Engineer: The target is trehalose 6-phosphate phosphatase from Hyphomicrobiales: MRGVQKPPTLDLPAGQWALFLDIDGTLLEHASHPDAVFVSEELRGLLGNIEQRLGGALAFITGRSVSVADRLFHPLKLRVAGLYGLEHRLTPDGPVEVADAPADVAALADAIEAELGRNQVYIERKGPILAIHTRAAPHLLARATHLVEQALAQLPDGYRVILGNAGVELMPLEAAKGAAVRRFMTIPPFAGRRPVFLGDDAPDENGFEAINEAGGISIRIRPRGPTAAEYVLNDVSSAIGWLKANFETSPVP

The starting nanobody is: QVQLQESGGGLEQPGGSLRLSCATSGVLESFNILGWYRQAPGKQRELVATFNPDDDIYYADFVEGRFTISRDNAKNTVYLQMNGLRPEDTAVYYCHALKNDPPLNRSARYWGQGTQVTVSS

In silico complex, binder last:
Amino acid sequence: MRGVQKPPTLDLPAGQWALFLDIDGTLLEHASHPDAVFVSEELRGLLGNIEQRLGGALAFITGRSVSVADRLFHPLKLRVAGLYGLEHRLTPDGPVEVADAPADVAALADAIEAELGRNQVYIERKGPILAIHTRAAPHLLARATHLVEQALAQLPDGYRVILGNAGVELMPLEAAKGAAVRRFMTIPPFAGRRPVFLGDDAPDENGFEAINEAGGISIRIRPRGPTAAEYVLNDVSSAIGWLKANFETSPVP
Amino acid sequence: QVQLQESGGGLEQPGGSLRLSCATSGVLESFNILGWYRQAPGKQRELVATFNPDDDIYYADFVEGRFTISRDNAKNTVYLQMNGLRPEDTAVYYCHALKNDPPLNRSARYWGQGTQVTVSS
């Protein structure tokens, strides 16, 4: 029975696990604007300790770009799949590999912004990805979603819409968290390990599917309706506590 | 497989009222967006009203306060109360739903077959 039980305490040595983490809503509480989030020294320290304990088998799997993730967590620099896997950095000091995108969505973003009014929602333009954030204006989610669906009809094949907890995104099919997880699992230090993925929103469901196929541990944070994740946790604080208990050397409080 | 079944359409006089219903085969809280569209002869289908599970409601400008969308979660039914009907409200009204489909890694759209509303001129 998926999505109804608390994750177990892990019973294998740390070196046998690979850990994949979403950022927003998983490690950081959501803010009204994506630029309004803050990463504490405590969180940076925790992630650094976990990376060391896992022998490097820790990566972000995020809708944020690699450069934004790096700025948020500076000076900590982890392996990361950004833009849902359209950008990859496979080693902390390695290059960022960028996938080709099929189409530019800028004109569609401009039209949607004009329809919604510039000051009512935040429209994030992430190259080939368009995200409309409605947390500051929740009454506009339904309207925004309608506009994005209309925009999808104007694009060539190869795009999709994903409905989030407080927003809606238009993205290429290649932007898939599951594919990003699978790619990391083919290389050291991840290869051969049992994977764990924590995420909080609809784009993470694709990542949970990849984890489940690999016999790993999938964890949805603050679940809302059905989920492919095997386990759930109630909030960011619970996610942080679980990570401390299972991957850090110190006892969790 | 989600199925949507509309009812409650019919013929009405200007200024009259109708209540449309949409029975869903799924639990209403499992949908990301539910609502109503309409299509008049020779026109494109247009949004009338929508809501999400948190009751964030949107109405198209032409509604002008005359229509009210609502729901009954126990009956898995969405309603559109239509008051102050005008001849230009004549259209087929469609129930519409959006739901994320995790196996397909995308949102899926569902439509009912539609119910005819006719307002005499």

Where do they meet?

Analyst: The site spans the target's helix from P138 to E149, its strand from R160 to L163, a helical patch around E205 and a loop around R224. The nanobody's CDR1, CDR2 and framework meet the first helix, while CDR3 runs along the strand. Numbering is sequential along each chain, without an antibody scheme. All structures and effects of changes here are inferred by computation, not measured.

Engineer: The first trial changes the nanobody by D54E/N100Y. Is that a stronger binder?

Analyst: No, it is predicted to be weaker, so the start remains the running best. In CDR2, D54 forms a salt bridge with target R224, and in CDR3, N100 hydrogen-bonds to the backbone of target L163. The variant has no reliable pose. A longer acid or a bulky ring could each upset the fit.

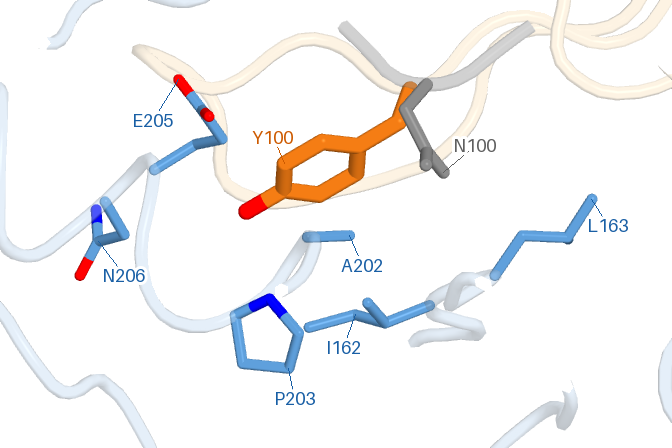
N100Y near target I162, L163 and E205, with the old side chain gray, the new one orange and target residues blue. In every panel, a dashed line is a polar contact in that particular model; a bond that most other predictions lack is treated as absent in the text.

Engineer: Would P53S/P102I count as affinity maturation?

Analyst: Yes, predicted affinity rises greatly, and this becomes the running best. Position 53 in CDR2 makes no steady contact before or after. In CDR3, P102 rests on target E205, while isoleucine also reaches E209 and T227. Broader packing may explain the gain, though replacing prolines also frees the backbone, and neither change is seen alone.

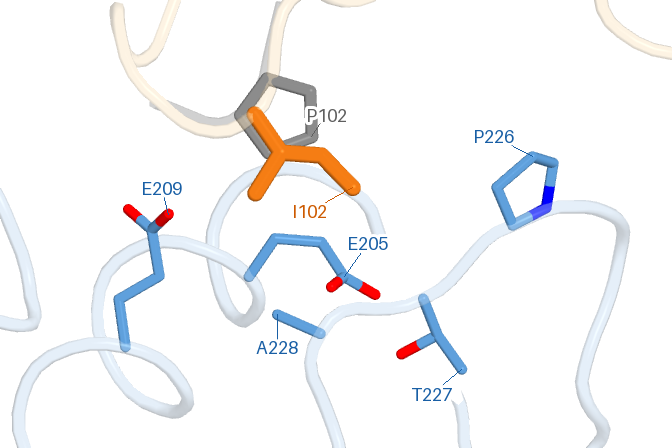
P102I beside target E205, E209 and T227.

Engineer: If the running best acquires I33S/S107R, which way does binding move?

Analyst: Sharply downward in the prediction, with a different pose, so both are dropped. I33 in CDR1 nestles against target L141, A142, T145 and L163, and serine keeps none of that hydrophobic packing. S107 in CDR3 pairs backbone to backbone with target V161, whereas arginine only grazes V161 and E149.

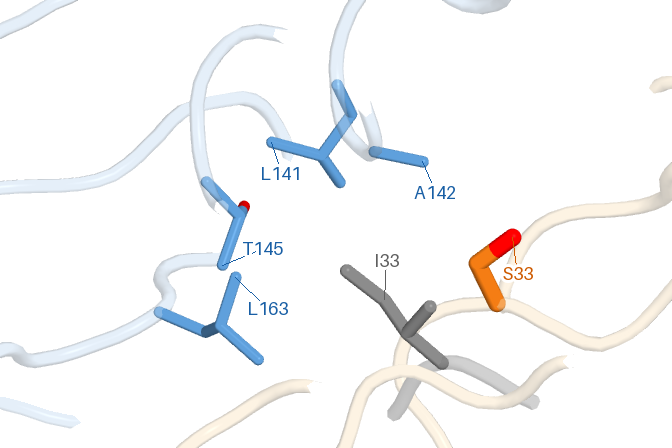
I33S among target L141, A142, T145 and L163.

Engineer: Would I102Y/S107Y be preferred over the running best?

Analyst: No, the running best is predicted to bind far better. With no dependable pose for the variant, neither I102's packing near target E205 nor S107's pairing with target V161 can be traced. The rings may be too bulky at one or both positions.

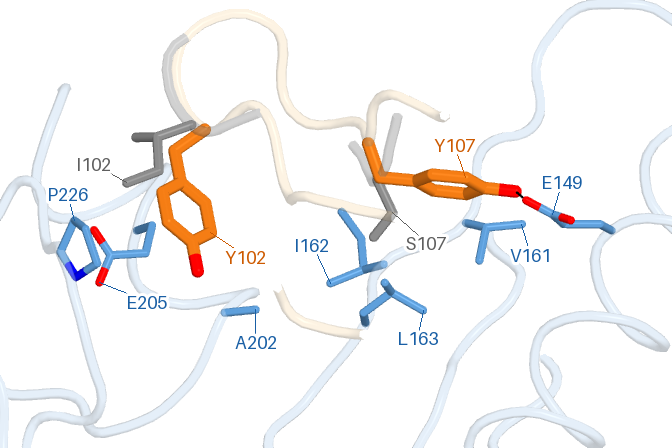
I102Y/S107Y with target E149, V161, L163 and E205.

Engineer: How would the binder fare carrying Y58D/R109S?

Analyst: Likely better, by prediction, and both changes carry forward. Y58 in CDR2 lies against target L140 and R143. Aspartate instead touches H139 and forms a salt bridge with R143, a natural partner for an acid. In CDR3, R109 trades its salt bridge with target E149 for a serine hydrogen bond. The new charge pair is a plausible source of the gain, but it is not isolated.

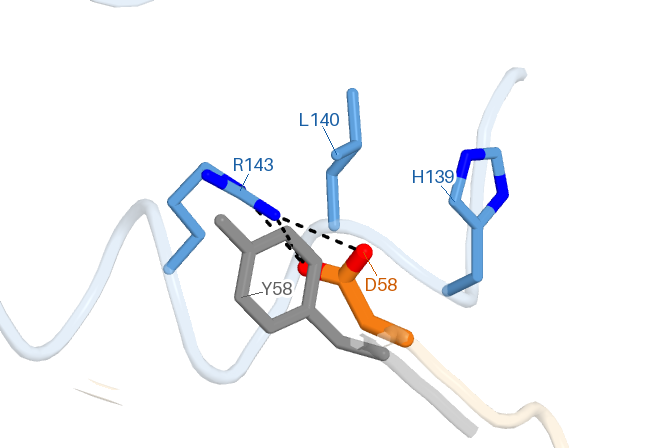
Y58D beside target H139, L140 and R143.

Engineer: Does I102L/N105S hold the target more tightly?

Analyst: Seemingly not; the modelled grip loosens, and the running best stays. Leucine keeps target E205 but exchanges E209 and T227 for P226. N105 in CDR3 has a backbone hydrogen bond to target R160 and packs against N206, while serine only brushes them. Either the altered shape at 102 or the shorter side chain at 105 could be responsible.

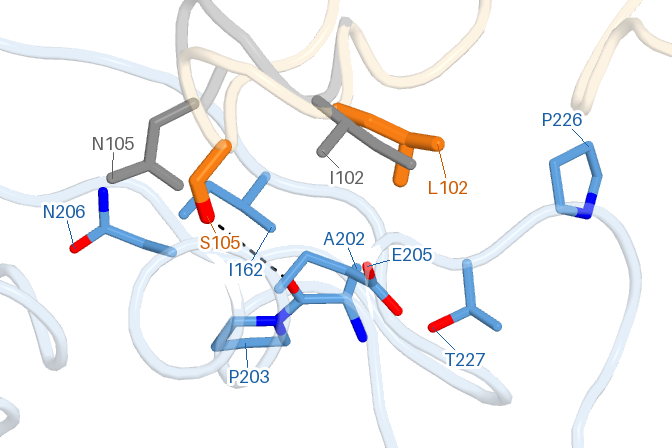
I102L/N105S near target E205, N206, P226 and T227.

Engineer: Is S30D/D56N a stronger binder?

Analyst: No, it is predicted to bind about as well, and is not kept. S30 in CDR1 has no stable partner, and aspartate reaches target P226. In CDR2, asparagine sits against target P138 and H139 just as D56 does, suggesting that the charge there matters little.

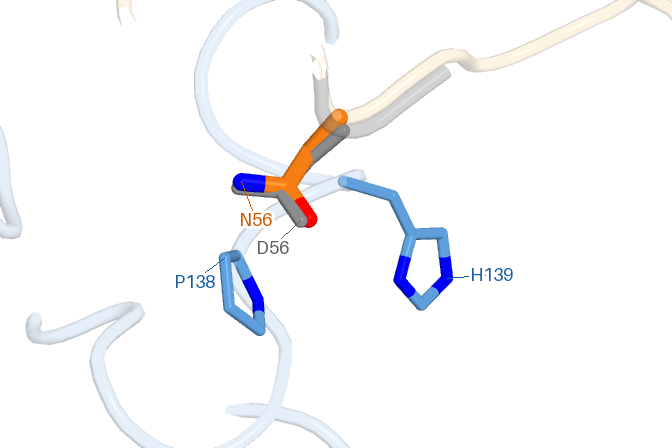
D56N against target P138 and H139.

Engineer: Would L98Y/K99R mature affinity?

Analyst: Yes, computed affinity improves, making this the running best. L98 in CDR3 packs against target T145 and L163. Tyrosine keeps both, extends to E149 and hydrogen-bonds to it, combining a packing surface with a polar tip. Position 99 only skims target L163 as lysine or arginine. The visible gain is at 98, but arginine may contribute.

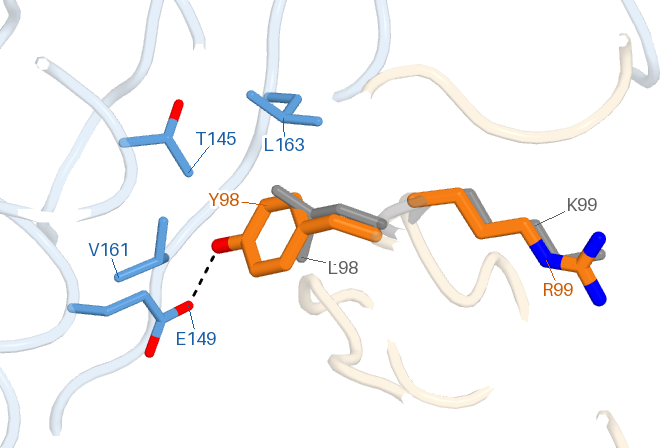
L98Y/K99R with target T145, E149, V161 and L163.

Engineer: With Y98V/S107A, which way does binding move?

Analyst: Probably nowhere; the prediction is flat, so the running best stands. Valine retains only target L163. Alanine gives up S107's side-chain hydrogen bonds, including one to target E149, but preserves the backbone pairing with V161 and packs against V161 and L163. That pairing may matter more than the hydroxyl.

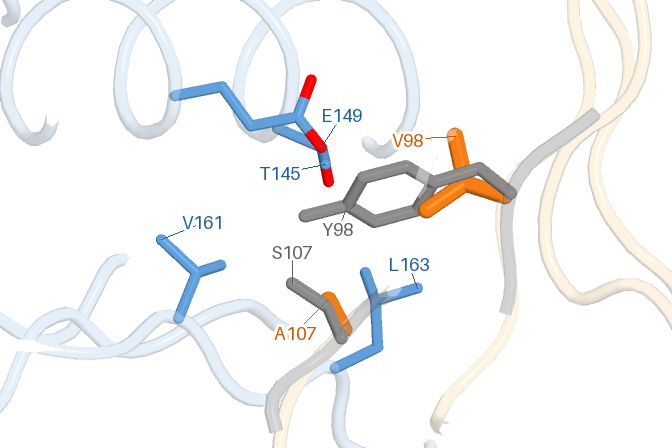
Y98V/S107A with target T145, E149, V161 and L163.

Engineer: Would S30D/Y98V be preferred?

Analyst: No, neither it nor the running best is predicted to bind better, so nothing changes. D30 again reaches target P226, and V98 again gives up target T145 and E149. Framework Y37 also loses its hydrogen bond to target H146, while S53 gains one to target R224, which may compensate.

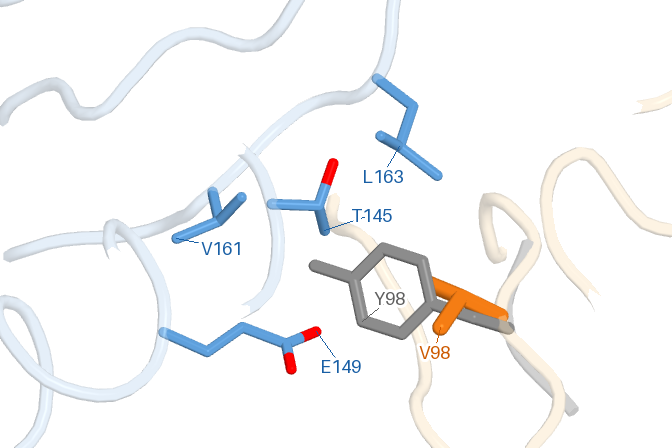
Y98V near target T145, E149 and L163.

Engineer: How would the binder fare with R99K/N100A?

Analyst: Far worse in the prediction, and it is set aside. Lysine loses only a faint touch on target L163, but alanine loses both N100's packing there and its hydrogen bond to that backbone. S107 also sheds contacts with target E149 and V161. I infer that N100 helps seat CDR3 on the strand, though the change at 99 may share the cost.

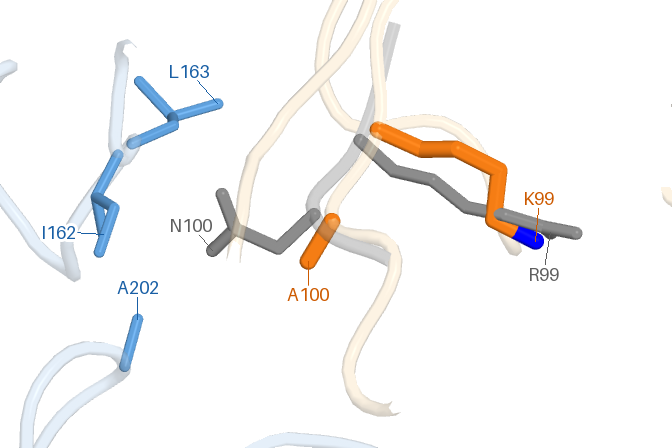
R99K/N100A near target I162, L163 and A202.

Engineer: Does L28I/Y98V hold on more tightly?

Analyst: Seemingly not; the modelled grip is similar, and the running best is retained. Position 28 in CDR1 has no lasting contact either way, and valine again touches only target L163. Y98V comes out level with three different partners, so tyrosine's hydrogen bond to target E149 looks dispensable.

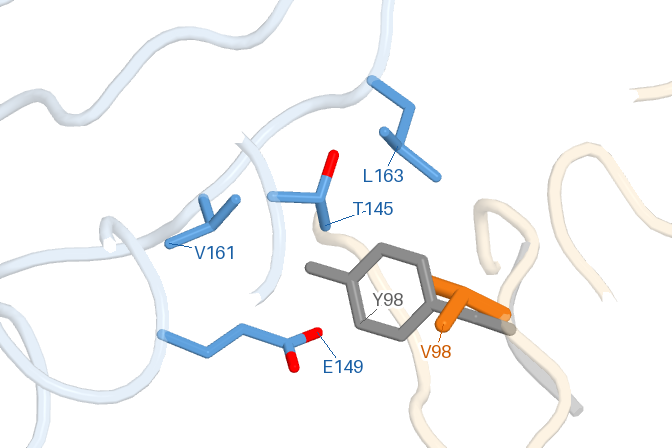
Y98V with target T145, E149, V161 and L163.

Engineer: Is Y98K/N100S a stronger binder?

Analyst: No, it is predicted to be weaker and is not adopted. Lysine keeps target T145 and L163 and forms a salt bridge with E149. Serine preserves the hydrogen bond to target L163's backbone but loses asparagine's packing, and Y37 leaves target H146. The new salt bridge apparently does not offset those losses.

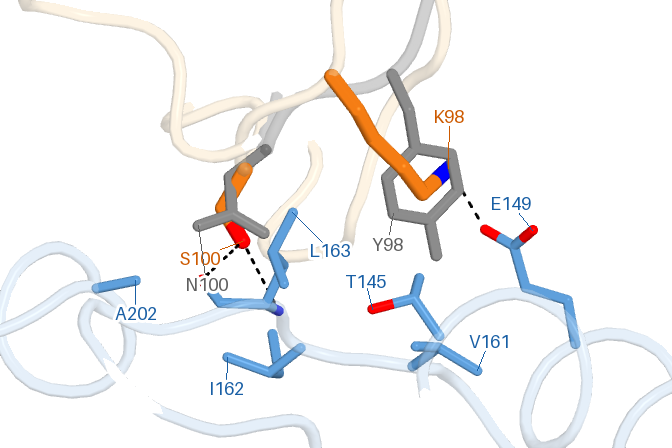
Y98K/N100S with target T145, E149 and L163.

Engineer: Would D54L/Y98L count as maturing affinity?

Analyst: No, predicted affinity erodes, and the running best holds. Leucine at 54 cannot replace the salt bridge with target R224 and finds no other steady contact. Leucine at 98 keeps target T145 and L163 but loses E149. Since valine is tolerated at 98, the missing acid is the likelier cause, though leucine need not behave like valine.

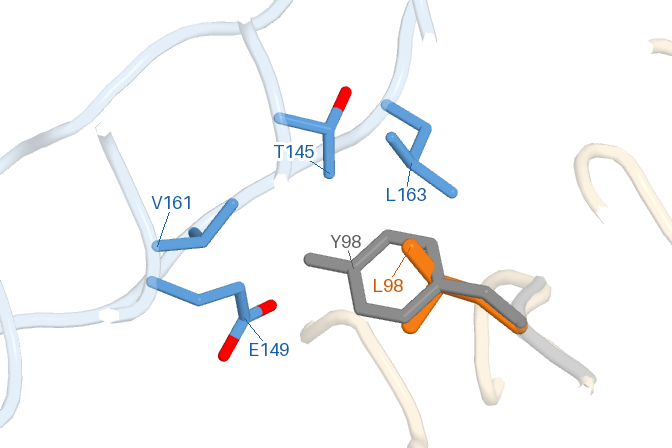
Y98L beside target T145, E149 and L163.

Engineer: If the running best takes R106D/S107I, where does binding go?

Analyst: Downward, the prediction says, so neither is kept. In CDR3, aspartate lies against target R160 as R106 does and adds a hydrogen bond to V161's backbone. Isoleucine keeps the backbone pairing but loses serine's other hydrogen bonds, much as alanine does. N105's bond to target R160 also disappears, so the extra bulk or reversed charge may shift the loop.

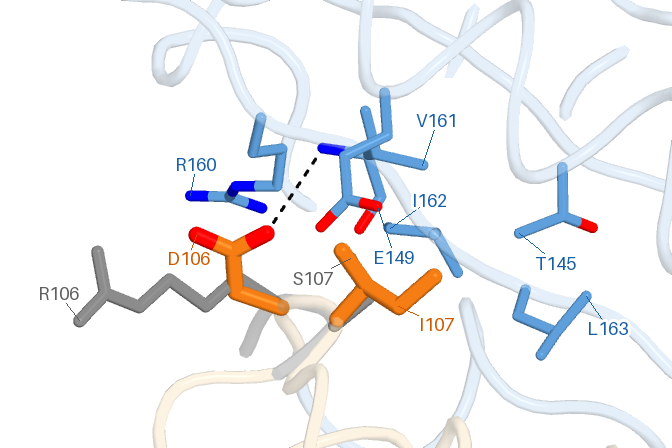
R106D/S107I along target R160, V161 and L163.

Engineer: Would N52Q/Y59L be preferred for engaging the target?

Analyst: No, the running best is expected to bind better and stays. In CDR2, N52 hydrogen-bonds to the backbone of target P138, while the longer glutamine bonds to those of H139 and A142. Y59's backbone bond to target R143 fades to a glancing touch with leucine, and D56 comes away from target P138 and H139. The new bonds may come at the price of displacing CDR2.

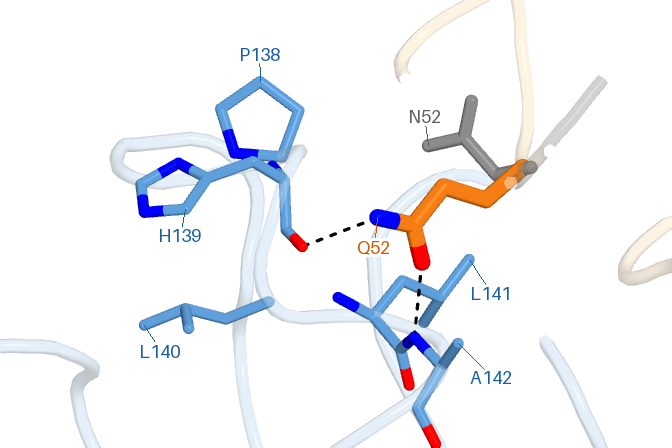
N52Q beside target P138, H139 and A142.

Engineer: How would the binder fare with D58G/S107D?

Analyst: Much worse, by prediction, with no trustworthy pose, so it is dropped. Glycine cannot make D58's salt bridge with target R143. Aspartate puts a negative charge where S107 bonds to target E149 and V161, and could repel the glutamate. Either might be damaging.

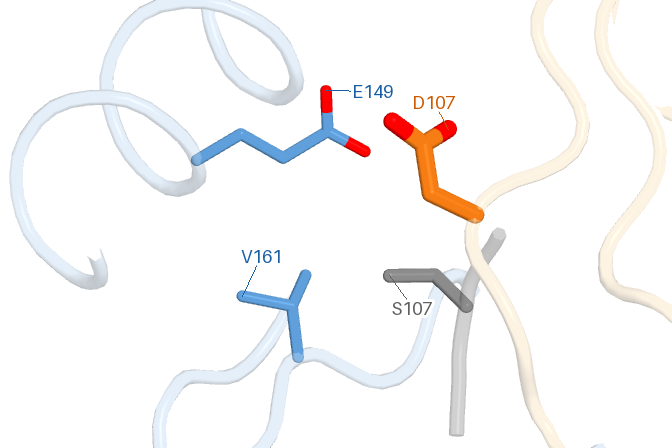
S107D beside target E149 and V161.

Engineer: Which design is best overall?

Analyst: The one carrying P53S/Y58D/L98Y/K99R/P102I/R109S, predicted to bind far better than the start, with a confidently modelled interface: QVQLQESGGGLEQPGGSLRLSCATSGVLESFNILGWYRQAPGKQRELVATFNSDDDIDYADFVEGRFTISRDNAKNTVYLQMNGLRPEDTAVYYCHAYRNDIPLNRSASYWGQGTQVTVSS

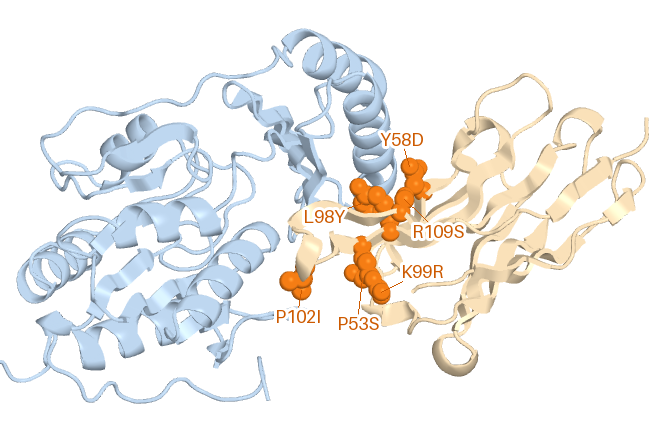
The final complex, with the target pale blue, the binder pale orange and side chains that differ from the start as orange spheres.

Engineer: What does this target want from a binder?

Analyst: Every trial pairs two changes, so lessons about single positions are inferences. The predictions favor a CDR3 seated on the target's strand, with N100 bonding to L163's backbone, N105 meeting R160, and a small residue at 107, serine or alanine, pairing with V161. They favor isoleucine at 33 against the target's first helix and at 102 against E205, aspartates at 54 and 58 facing target R224 and R143, and N52 and Y59 bonding to that helix. Position 98 accepts tyrosine or valine against target L163, while 28, 30 and 56 appear tolerant of the changes tried.

They disfavor designs that put bulk or charge at 107, replace N100 or I102, shrink I33, or remove the acids facing those target arginines. An added hydrogen bond or salt bridge is no assurance of a predicted gain when neighboring contacts give way.